Researcher: The target is a DUF6894 domain-containing protein from Methylobacteriaceae: MPRFYIDTHDHISVVDEDGYDLPNEAAVRALVQRSLVGMAAEAALARSASRIRADVRDETGQRVMSATVSVAIEWAEEAGDGNGVLE

The starting antibody Fv, numbered sequentially along each chain, is: VH: QVQLVQSGAEVKKPGSSVKVSCKASGGSLRDHFISWVRQAPGQGLEWMGGIFPLRGIINYAQKFQGRVTITADESTSTAYMELSSLRSEDTAVYYCARNFGLGGFFFLGFGAAMEIWGQGTTVTVSS VL: QSALTQPASVSASPGQSITISCTGTSSDIGRYGGVSWYQQHPGKAPKLLIFDNNLRISGVSHRFSGSKSGNTASLTISGLQAEDEADYYCASVDSNRNVVFGTGTKVTVL

A model of the two together, with the target as the first chain:
């Protein structure tokens, strides 16, 4: 059973020292994708992070996968005849 | 290897409270969601709630809201579940379990995947 | 509703295959996370077999397989052995972010 280490970074960085025994890379991708989507959903509600990255390492320490989710909110820059308002 | 070791069996009177401990060895509770599940004699499994200490998330099952308190002490790698106003139907085995997957997002990813279980704590409520 | 529906019992002879169903609604099965399956022998804590509908935990026999279609998840045990005699529970997360277990299925090996 391959072992993978999944480090995450948003406003909190977590280095995975325990690892996950997962059957294959498809399982690793599924775990990372669902976790990042879940983290992004929580971040969007709390507005606590705009970018979340996961880095996957194998047992040799080599990076085998990296994934990023970003949420960006840009307010329209509106200056029509001096009536622009930001809220 | 991570292991969860729970406190010993308890016998309680109706109306009292019980606090069960769950200590992790060989790993940390901090960056994982820790669930509490109970099982009455001859009955199925019932989720009570859980805690993710790193992100300060505590979720209680609706049935237990107001009677259950779940806490964690990171310095001792121990989670606690306290159930108040005990009744005879609270007689059960109480388990702690560490959820599989990345912490704080268990509801959207692997919230139903409890990989590592404690040995269980029998709580008997009788007059 | 608080529980996913499973058959109360299923039995078969050694070497045969069985399938255990787990049925919920769109508000309590599979929409808020994948379905998990647990094996529980008498007097023991539950053991996670399958997560995310069809992924096996390390060390779980390939005789156990999971699937999901619509609001029904299934656990199949092929090549049934005496040690497979146990209670089996499905679990999912509902719309209120509660973990919901199935009603449980007792598997008997004849």
């Amino acid at each position: 059973m391959p072992r993978f280490y999944i480090d995450t970074h948003d406003h909190i960085s977590v280095v995975d020292e325990d690892g996950y025994d997962l059957p294959n890379e498809a399982a690793v991708r599924a775990l990372v994708q669902r976790s990042l989507v879940g983290m992004a959903a929580e971040a969007a509600l709390a507005r606590s992070a705009s970018r979340i990255r996961a880095d996957v390492r194998d047992e040799t320490g080599q990076r085998v996968m990296s994934a990023t989710v970003s949420v960006a909110i840009e307010w329209a820059e509106e200056a029509g005849d001096g009536n622009g308002v930001l809220e | 290897q991570v292991q969860l070791v729970q406190s010993g069996a308890e016998v309680k009177k109706p109306g009292s409270s019980v606090k069960v401990s769950c200590k992790a060895s060989g790993g940390s509770l901090r960056d994982h969601f820790i669930s509490w599940v109970r099982q009455a004699p001859g009955q199925g499994l019932e989720w009570m709630g859980g805690i993710f200490p790193l992100r300060g998330i505590i979720n209680y099952a609706q049935k237990f809201q107001g009677r259950v308190t779940i806490t964690a002490d990171e310095s001792t790698s121990t989670a606690y579940m306290e159930l108040s106003s005990l009744r005879s139907e609270d007689t059960a085995v109480y388990y702690c379990a560490r959820n599989f997957g990345l912490g704080g997002f268990f509801f959207l990813g692997f919230g139903a995947a409890m990989e590592i279980w404690g040995q269980g704590t029998t709580v008997t409520v009788s007059s | 509703q608080s529980a996913l529906t499973q058959p109360a019992s299923v039995s078969a002879s050694p070497g045969q295959s069985i399938t255990i169903s787990c049925t919920g609604t769109s508000s309590d099965i599979g929409r808020y996370g994948g379905v998990s399956w647990y094996q529980q022998h008498p007097g023991k804590a539950p053991k996670l077999l399958i997560f995310d509908n069809n992924l096996r935990i390390s060390g779980v026999s390939h005789r156990f397989s999971g699937s999901k279609s619509g609001n029904t998840a299934s656990l199949t045990i092929s090549g049934l052995q005496a040690e497979d005699e146990a209670d089996y529970y499905c679990a999912s997360v509902d719309s209120n972010r509660n973990v919901v277990f199935g009603t449980g299925t007792k598997v008997t090996v004849l």

Where does it sit?

Modeller: Structures and outcomes here all come from prediction, not measurement. I mark antibody residues as heavy or light; unmarked residues are the target's. Heavy CDR-H3 lies against helix residues L31, R34, S35, G38 and M39, and reaches I6 and Y20. Salt bridges join heavy R55 to D10, heavy R98 to D18, and light D52 to R34.

Researcher: Do heavy R55L and light G33S make a stronger binder, a weaker one, or no change?

Modeller: A weaker one, by prediction. Heavy R55, in CDR-H2, pairs with D10, while light G33 grazes R34. The candidate has no reliable placement. Leucine cannot form that salt bridge, a plausible cause, but serine may contribute.

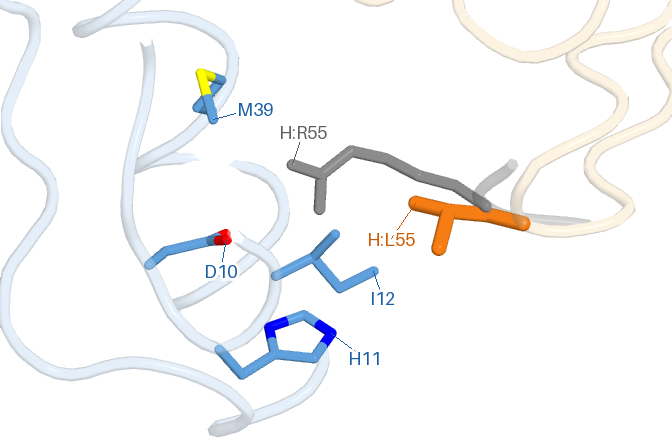
Heavy R55L, overlaid on the earlier pose near D10, H11, I12 and M39, with the old side chain gray, the new orange and target residues blue. In every panel, a dashed line is a polar contact in that particular model; some don't hold up in repeat predictions, and the text doesn't count them.

Researcher: What happens with heavy I57K and F105V?

Modeller: Predicted binding stays about level. Heavy K57 turns a faint contact with E42 into a salt bridge, and heavy V105 touches S35 and G38 besides the M39 that phenylalanine meets. These additions bring no net benefit, so neither replacement stays.

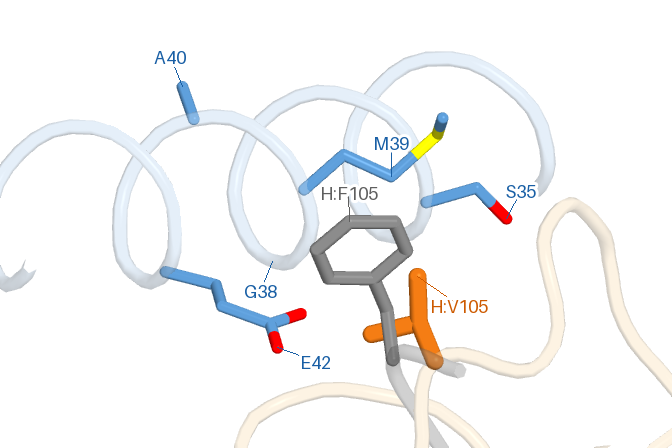
Heavy F105V with S35, G38, M39, A40 and E42.

Researcher: Does the antibody attach better after heavy G101P?

Modeller: No, about as before in the model. This CDR-H3 glycine skims Y20 and L31, whereas proline rests against Y20. The loop seems to tolerate the rigid ring without profiting from it.

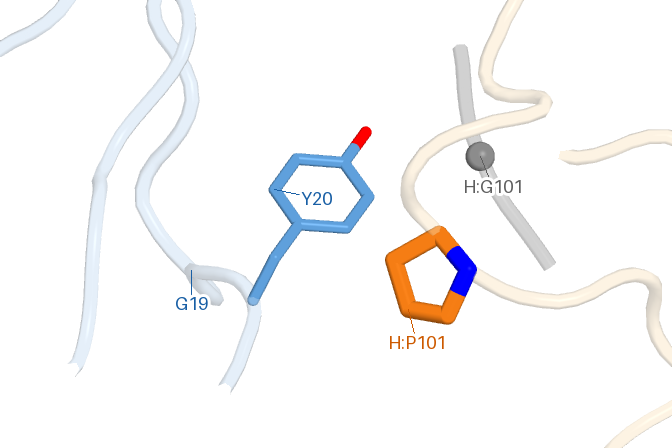
Heavy G101P beside G19 and Y20, with the old binder overlaid on the new pose.

Researcher: Does heavy A112P bind more tightly or more loosely?

Modeller: Neither; it is expected to bind about as well. Neither residue keeps a consistent target contact at this CDR-H3 position, which may explain the indifference. The starting sequence remains the working design.

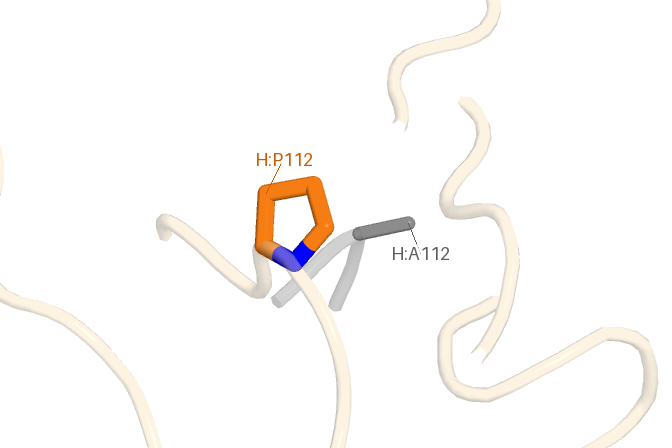
Heavy A112P, with no target residue near enough to draw.

Researcher: Would heavy L108G with light G34A raise or lower binding?

Modeller: Raise it, the prediction says. Heavy L108 presses on G38, which glycine only brushes. Light A34, in CDR-L1, firms up a marginal contact with R34, and light Y32 gains a backbone hydrogen bond to that arginine. Removing bulk may let the loops settle against the helix, though neither replacement can claim the gain alone. Both enter the working design.

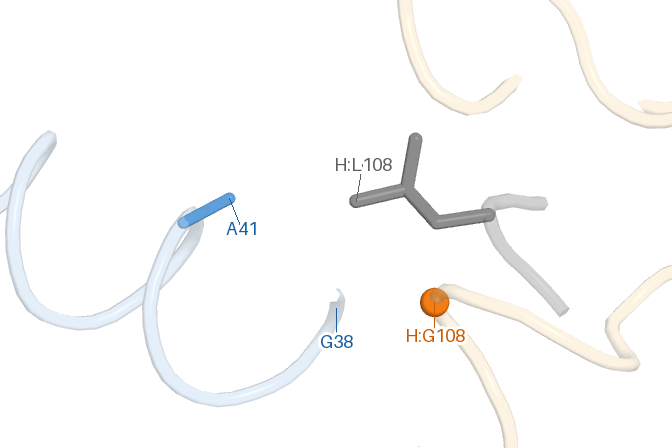
Heavy L108G beside G38 and A41.

Researcher: How would you class heavy R55N with F105H: stronger, weaker or unchanged?

Modeller: Much weaker, as predicted. In the working design, heavy R55 pairs with D10 and leans on I12, while heavy F105 meets D10 and M39. The candidate finds no dependable pose. Losing the arginine is again suspect, but a more polar ring beside M39 could also hurt.

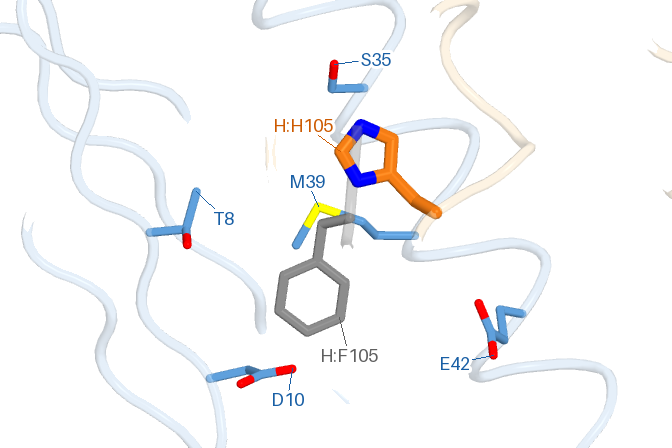
Heavy F105H, overlaid on the earlier pose near T8, D10, S35, M39 and E42.

Researcher: What does heavy F106L do?

Modeller: Binding probably stays level in the model. The phenylalanine has no lasting contact, while leucine reaches E42. Heavy F105 gains a backbone hydrogen bond to E42, but heavy L102 loses one to Y20. The exchange may simply cancel out.

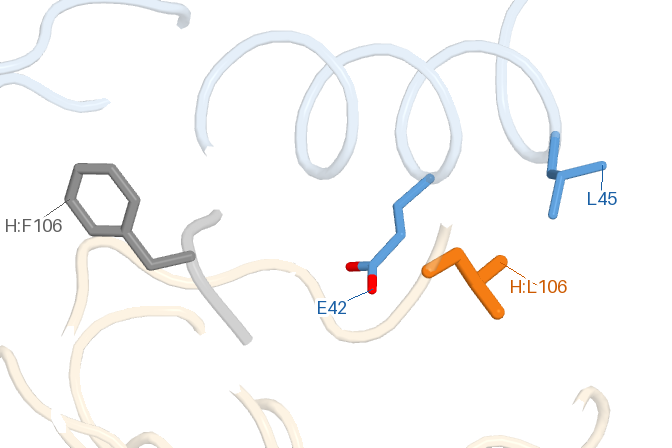
Heavy F106L near E42 and L45, with the old binder overlaid on the new pose.

Researcher: Is attachment better with heavy G109M and light Y32F?

Modeller: No, it is predicted to be similar. Methionine adds packing against L31, R34 and S35 where glycine has no stable contact. However, light F32 lacks the backbone hydrogen bond to R34 seen with tyrosine, and light L55 leaves A27. Gains and losses may balance; the working design stands.

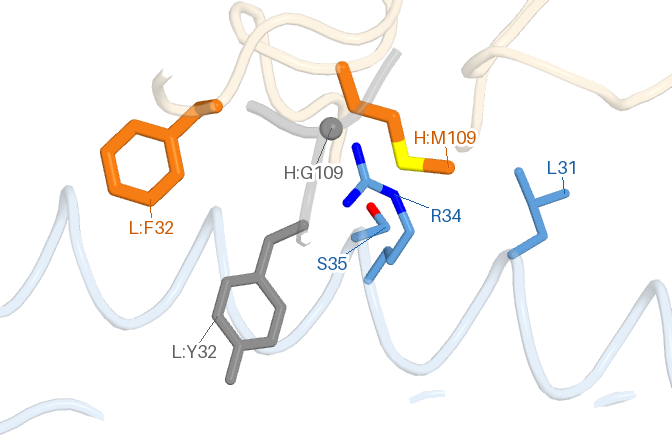
Heavy G109M and light Y32F with L31, R34 and S35.

Researcher: Is heavy F100L tighter or looser than the working design?

Modeller: Tighter, by prediction. Both side chains lie against Y20, but the pose shifts with leucine. Heavy L102 reaches V14 and heavy F105 reaches the strand residues I6 and T8, while light L55 leaves A27. The smaller side chain may let CDR-H3 seat better. It joins the working design.

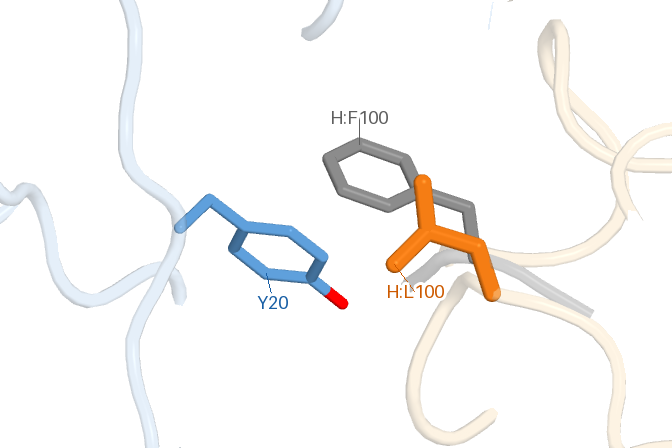
Heavy F100L beside Y20.

Researcher: Should heavy G101N with F106W raise or lower binding?

Modeller: Lower it, according to the model. Asparagine makes a backbone hydrogen bond to Y20, which glycine only skims, and tryptophan finds no regular partner, like the phenylalanine before it. The pose moves: heavy L102 trades V14 and D16 for I6, L31 and S35, and heavy F105 loses I6. Either replacement could be responsible.

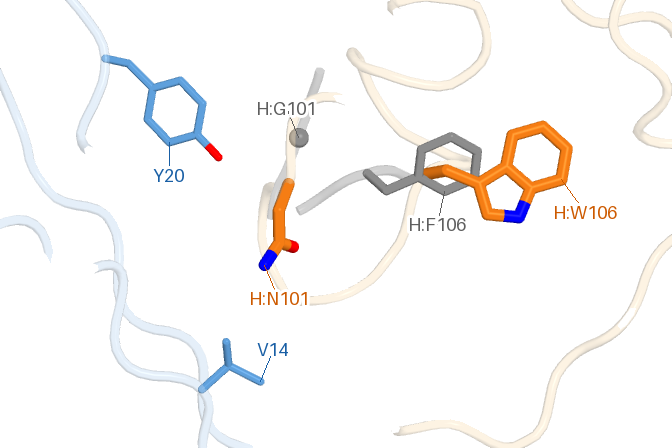
Heavy G101N and F106W with V14 and Y20.

Researcher: Stronger, weaker or unchanged for heavy L54I with G101N?

Modeller: Predicted to be weaker. Isoleucine keeps leucine's CDR-H2 contact with I12, and asparagine merely brushes V14 and Y20. In the shifted pose, heavy R98 pairs with D18, but heavy L102 gives up V14, D16 and its hydrogen bond to Y20 for I6 and S35. Asparagine is common to both setbacks, though never isolated. Since proline is tolerated there earlier, glycine itself may not be essential.

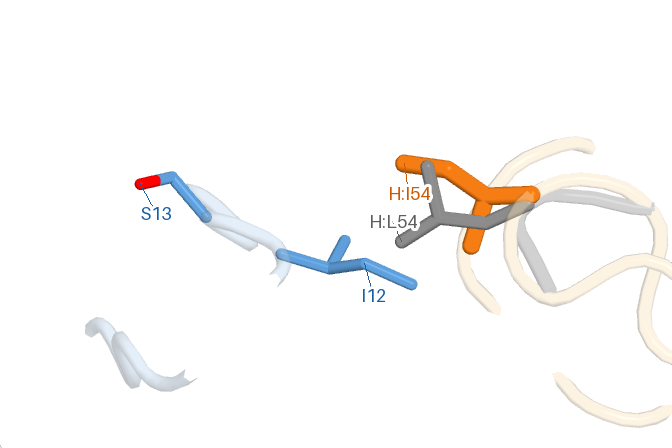
Heavy L54I near I12 and S13, with the old binder overlaid on the new pose.

Researcher: What happens with light Y32W and S58W?

Modeller: Predicted binding improves. Light W32 preserves the backbone hydrogen bond to R34. In CDR-L2, light S58 touches and hydrogen-bonds to D21, whereas tryptophan spreads across M1, D21 and P23. The pose shifts too: heavy S28 gains a backbone hydrogen bond to D18, and heavy D31 and L54 meet V14, while heavy L102 loses V14, D16 and its bond to Y20. The broad indole surface plausibly helps, but the credit is shared. The working design takes both.

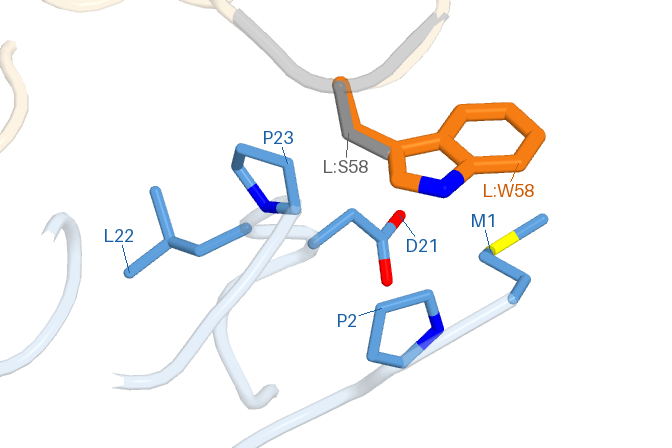
Light S58W with M1, P2, D21, L22 and P23, with the old binder overlaid on the new pose.

Researcher: Does it attach better with heavy L100F, restoring the phenylalanine?

Modeller: No, less well in the prediction. The ring touches L22 and L31 as well as leucine's partner Y20, so lost contacts do not explain it. Leucine is favored in both backgrounds, perhaps because it fits this space more easily, and it stays.

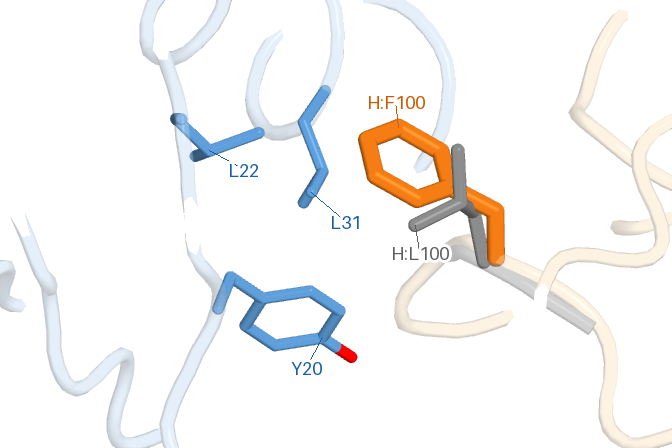
Heavy L100F among Y20, L22 and L31.

Researcher: Tighter or looser with heavy I57N and L102F?

Modeller: Looser, as modelled. Heavy N57 hydrogen-bonds to E42, which isoleucine scarcely reaches. Heavy L102 nestles between strand and helix, against I6, T8, Y20, L31, V32 and S35; phenylalanine exchanges Y20 and V32 for L36 and M39. Heavy G101 also loses its backbone bond to Y20, although light R97 gains a salt bridge to E42. The ring may be too bulky for this pocket, but asparagine's share is unknown.

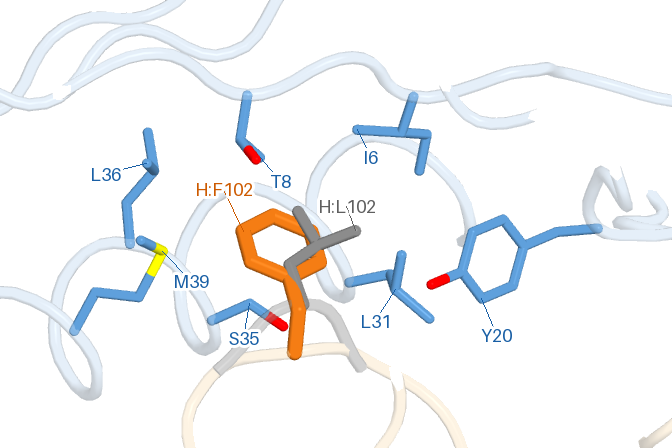
Heavy L102F among I6, T8, Y20, L31, S35, L36 and M39.

Researcher: Would heavy G104V raise or lower binding?

Modeller: Lower it sharply, by prediction. Glycine sits lightly against S35, G38, M39 and E42. Valine packs on M39, but heavy L102 loses L31 and V32. A branched side chain probably pushes the loop off the helix, or disfavors a backbone shape that glycine allows.

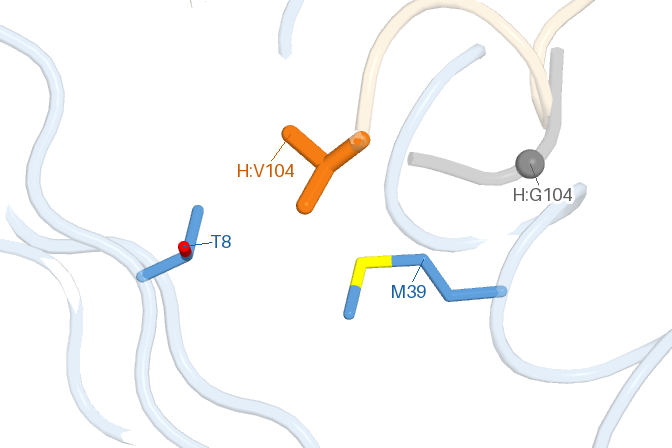
Heavy G104V near T8 and M39, with the old binder overlaid on the new pose.

Researcher: Is heavy F107Y stronger, weaker or unchanged?

Modeller: Far weaker in the model. Phenylalanine covers G38, E42 and L45; tyrosine keeps the first two but loses L45. The hydroxyl may be unwelcome on this patch, though the contact change hardly accounts for so large a drop.

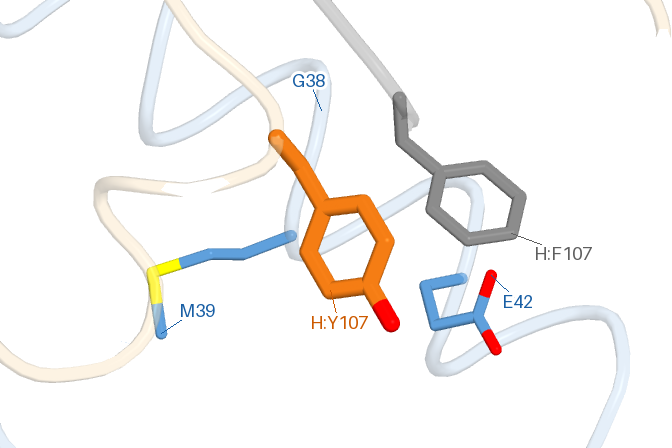
Heavy F107Y near G38, M39 and E42, with the old binder overlaid on the new pose.

Researcher: Which design is best overall?

Modeller: The one carrying heavy F100L and L108G with light Y32W, G34A and S58W. It has a confidently modelled interface and is predicted to bind far better than the start: VH: QVQLVQSGAEVKKPGSSVKVSCKASGGSLRDHFISWVRQAPGQGLEWMGGIFPLRGIINYAQKFQGRVTITADESTSTAYMELSSLRSEDTAVYYCARNLGLGGFFFGGFGAAMEIWGQGTTVTVSS VL: QSALTQPASVSASPGQSITISCTGTSSDIGRWGAVSWYQQHPGKAPKLLIFDNNLRIWGVSHRFSGSKSGNTASLTISGLQAEDEADYYCASVDSNRNVVFGTGTKVTVL

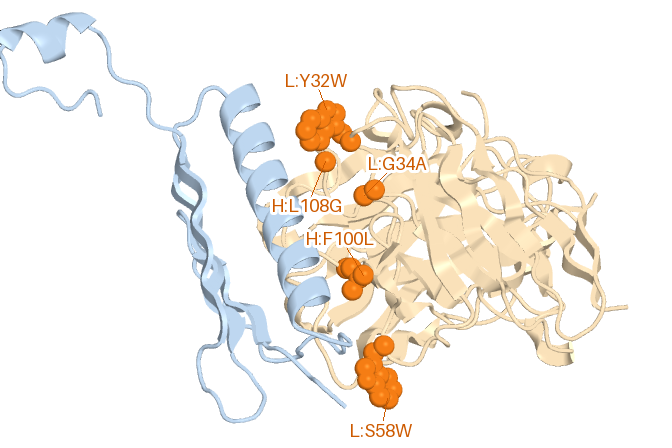
The final complex, target pale blue and binder pale orange, with side chains that differ from the start as orange spheres.

Researcher: What does this target want from a binder?

Modeller: The predictions favor a closely fitted hydrophobic CDR-H3: leucine at heavy 100 against Y20, leucine at heavy 102 between strand and helix, glycine at heavy 104, and phenylalanine at heavy 107 over G38, E42 and L45. Around it, they favor keeping heavy R55 paired with D10, heavy R98 with D18, and light D52 with R34. That arginine is also held by heavy F110, light A34, and backbone hydrogen bonds from heavy G108 and light W32 and G33.

Small residues at heavy 108 and light 34 are favored as a pair, as are tryptophans at light 32 and 58, the latter covering M1, D21 and P23. The predictions argue against phenylalanine at heavy 100, valine at heavy 104 and tyrosine at heavy 107. Less certainly, because other replacements accompany them, they discourage losing heavy R55, asparagine at heavy 101 and phenylalanine at heavy 102. Extra contacts alone do not reliably improve predicted binding.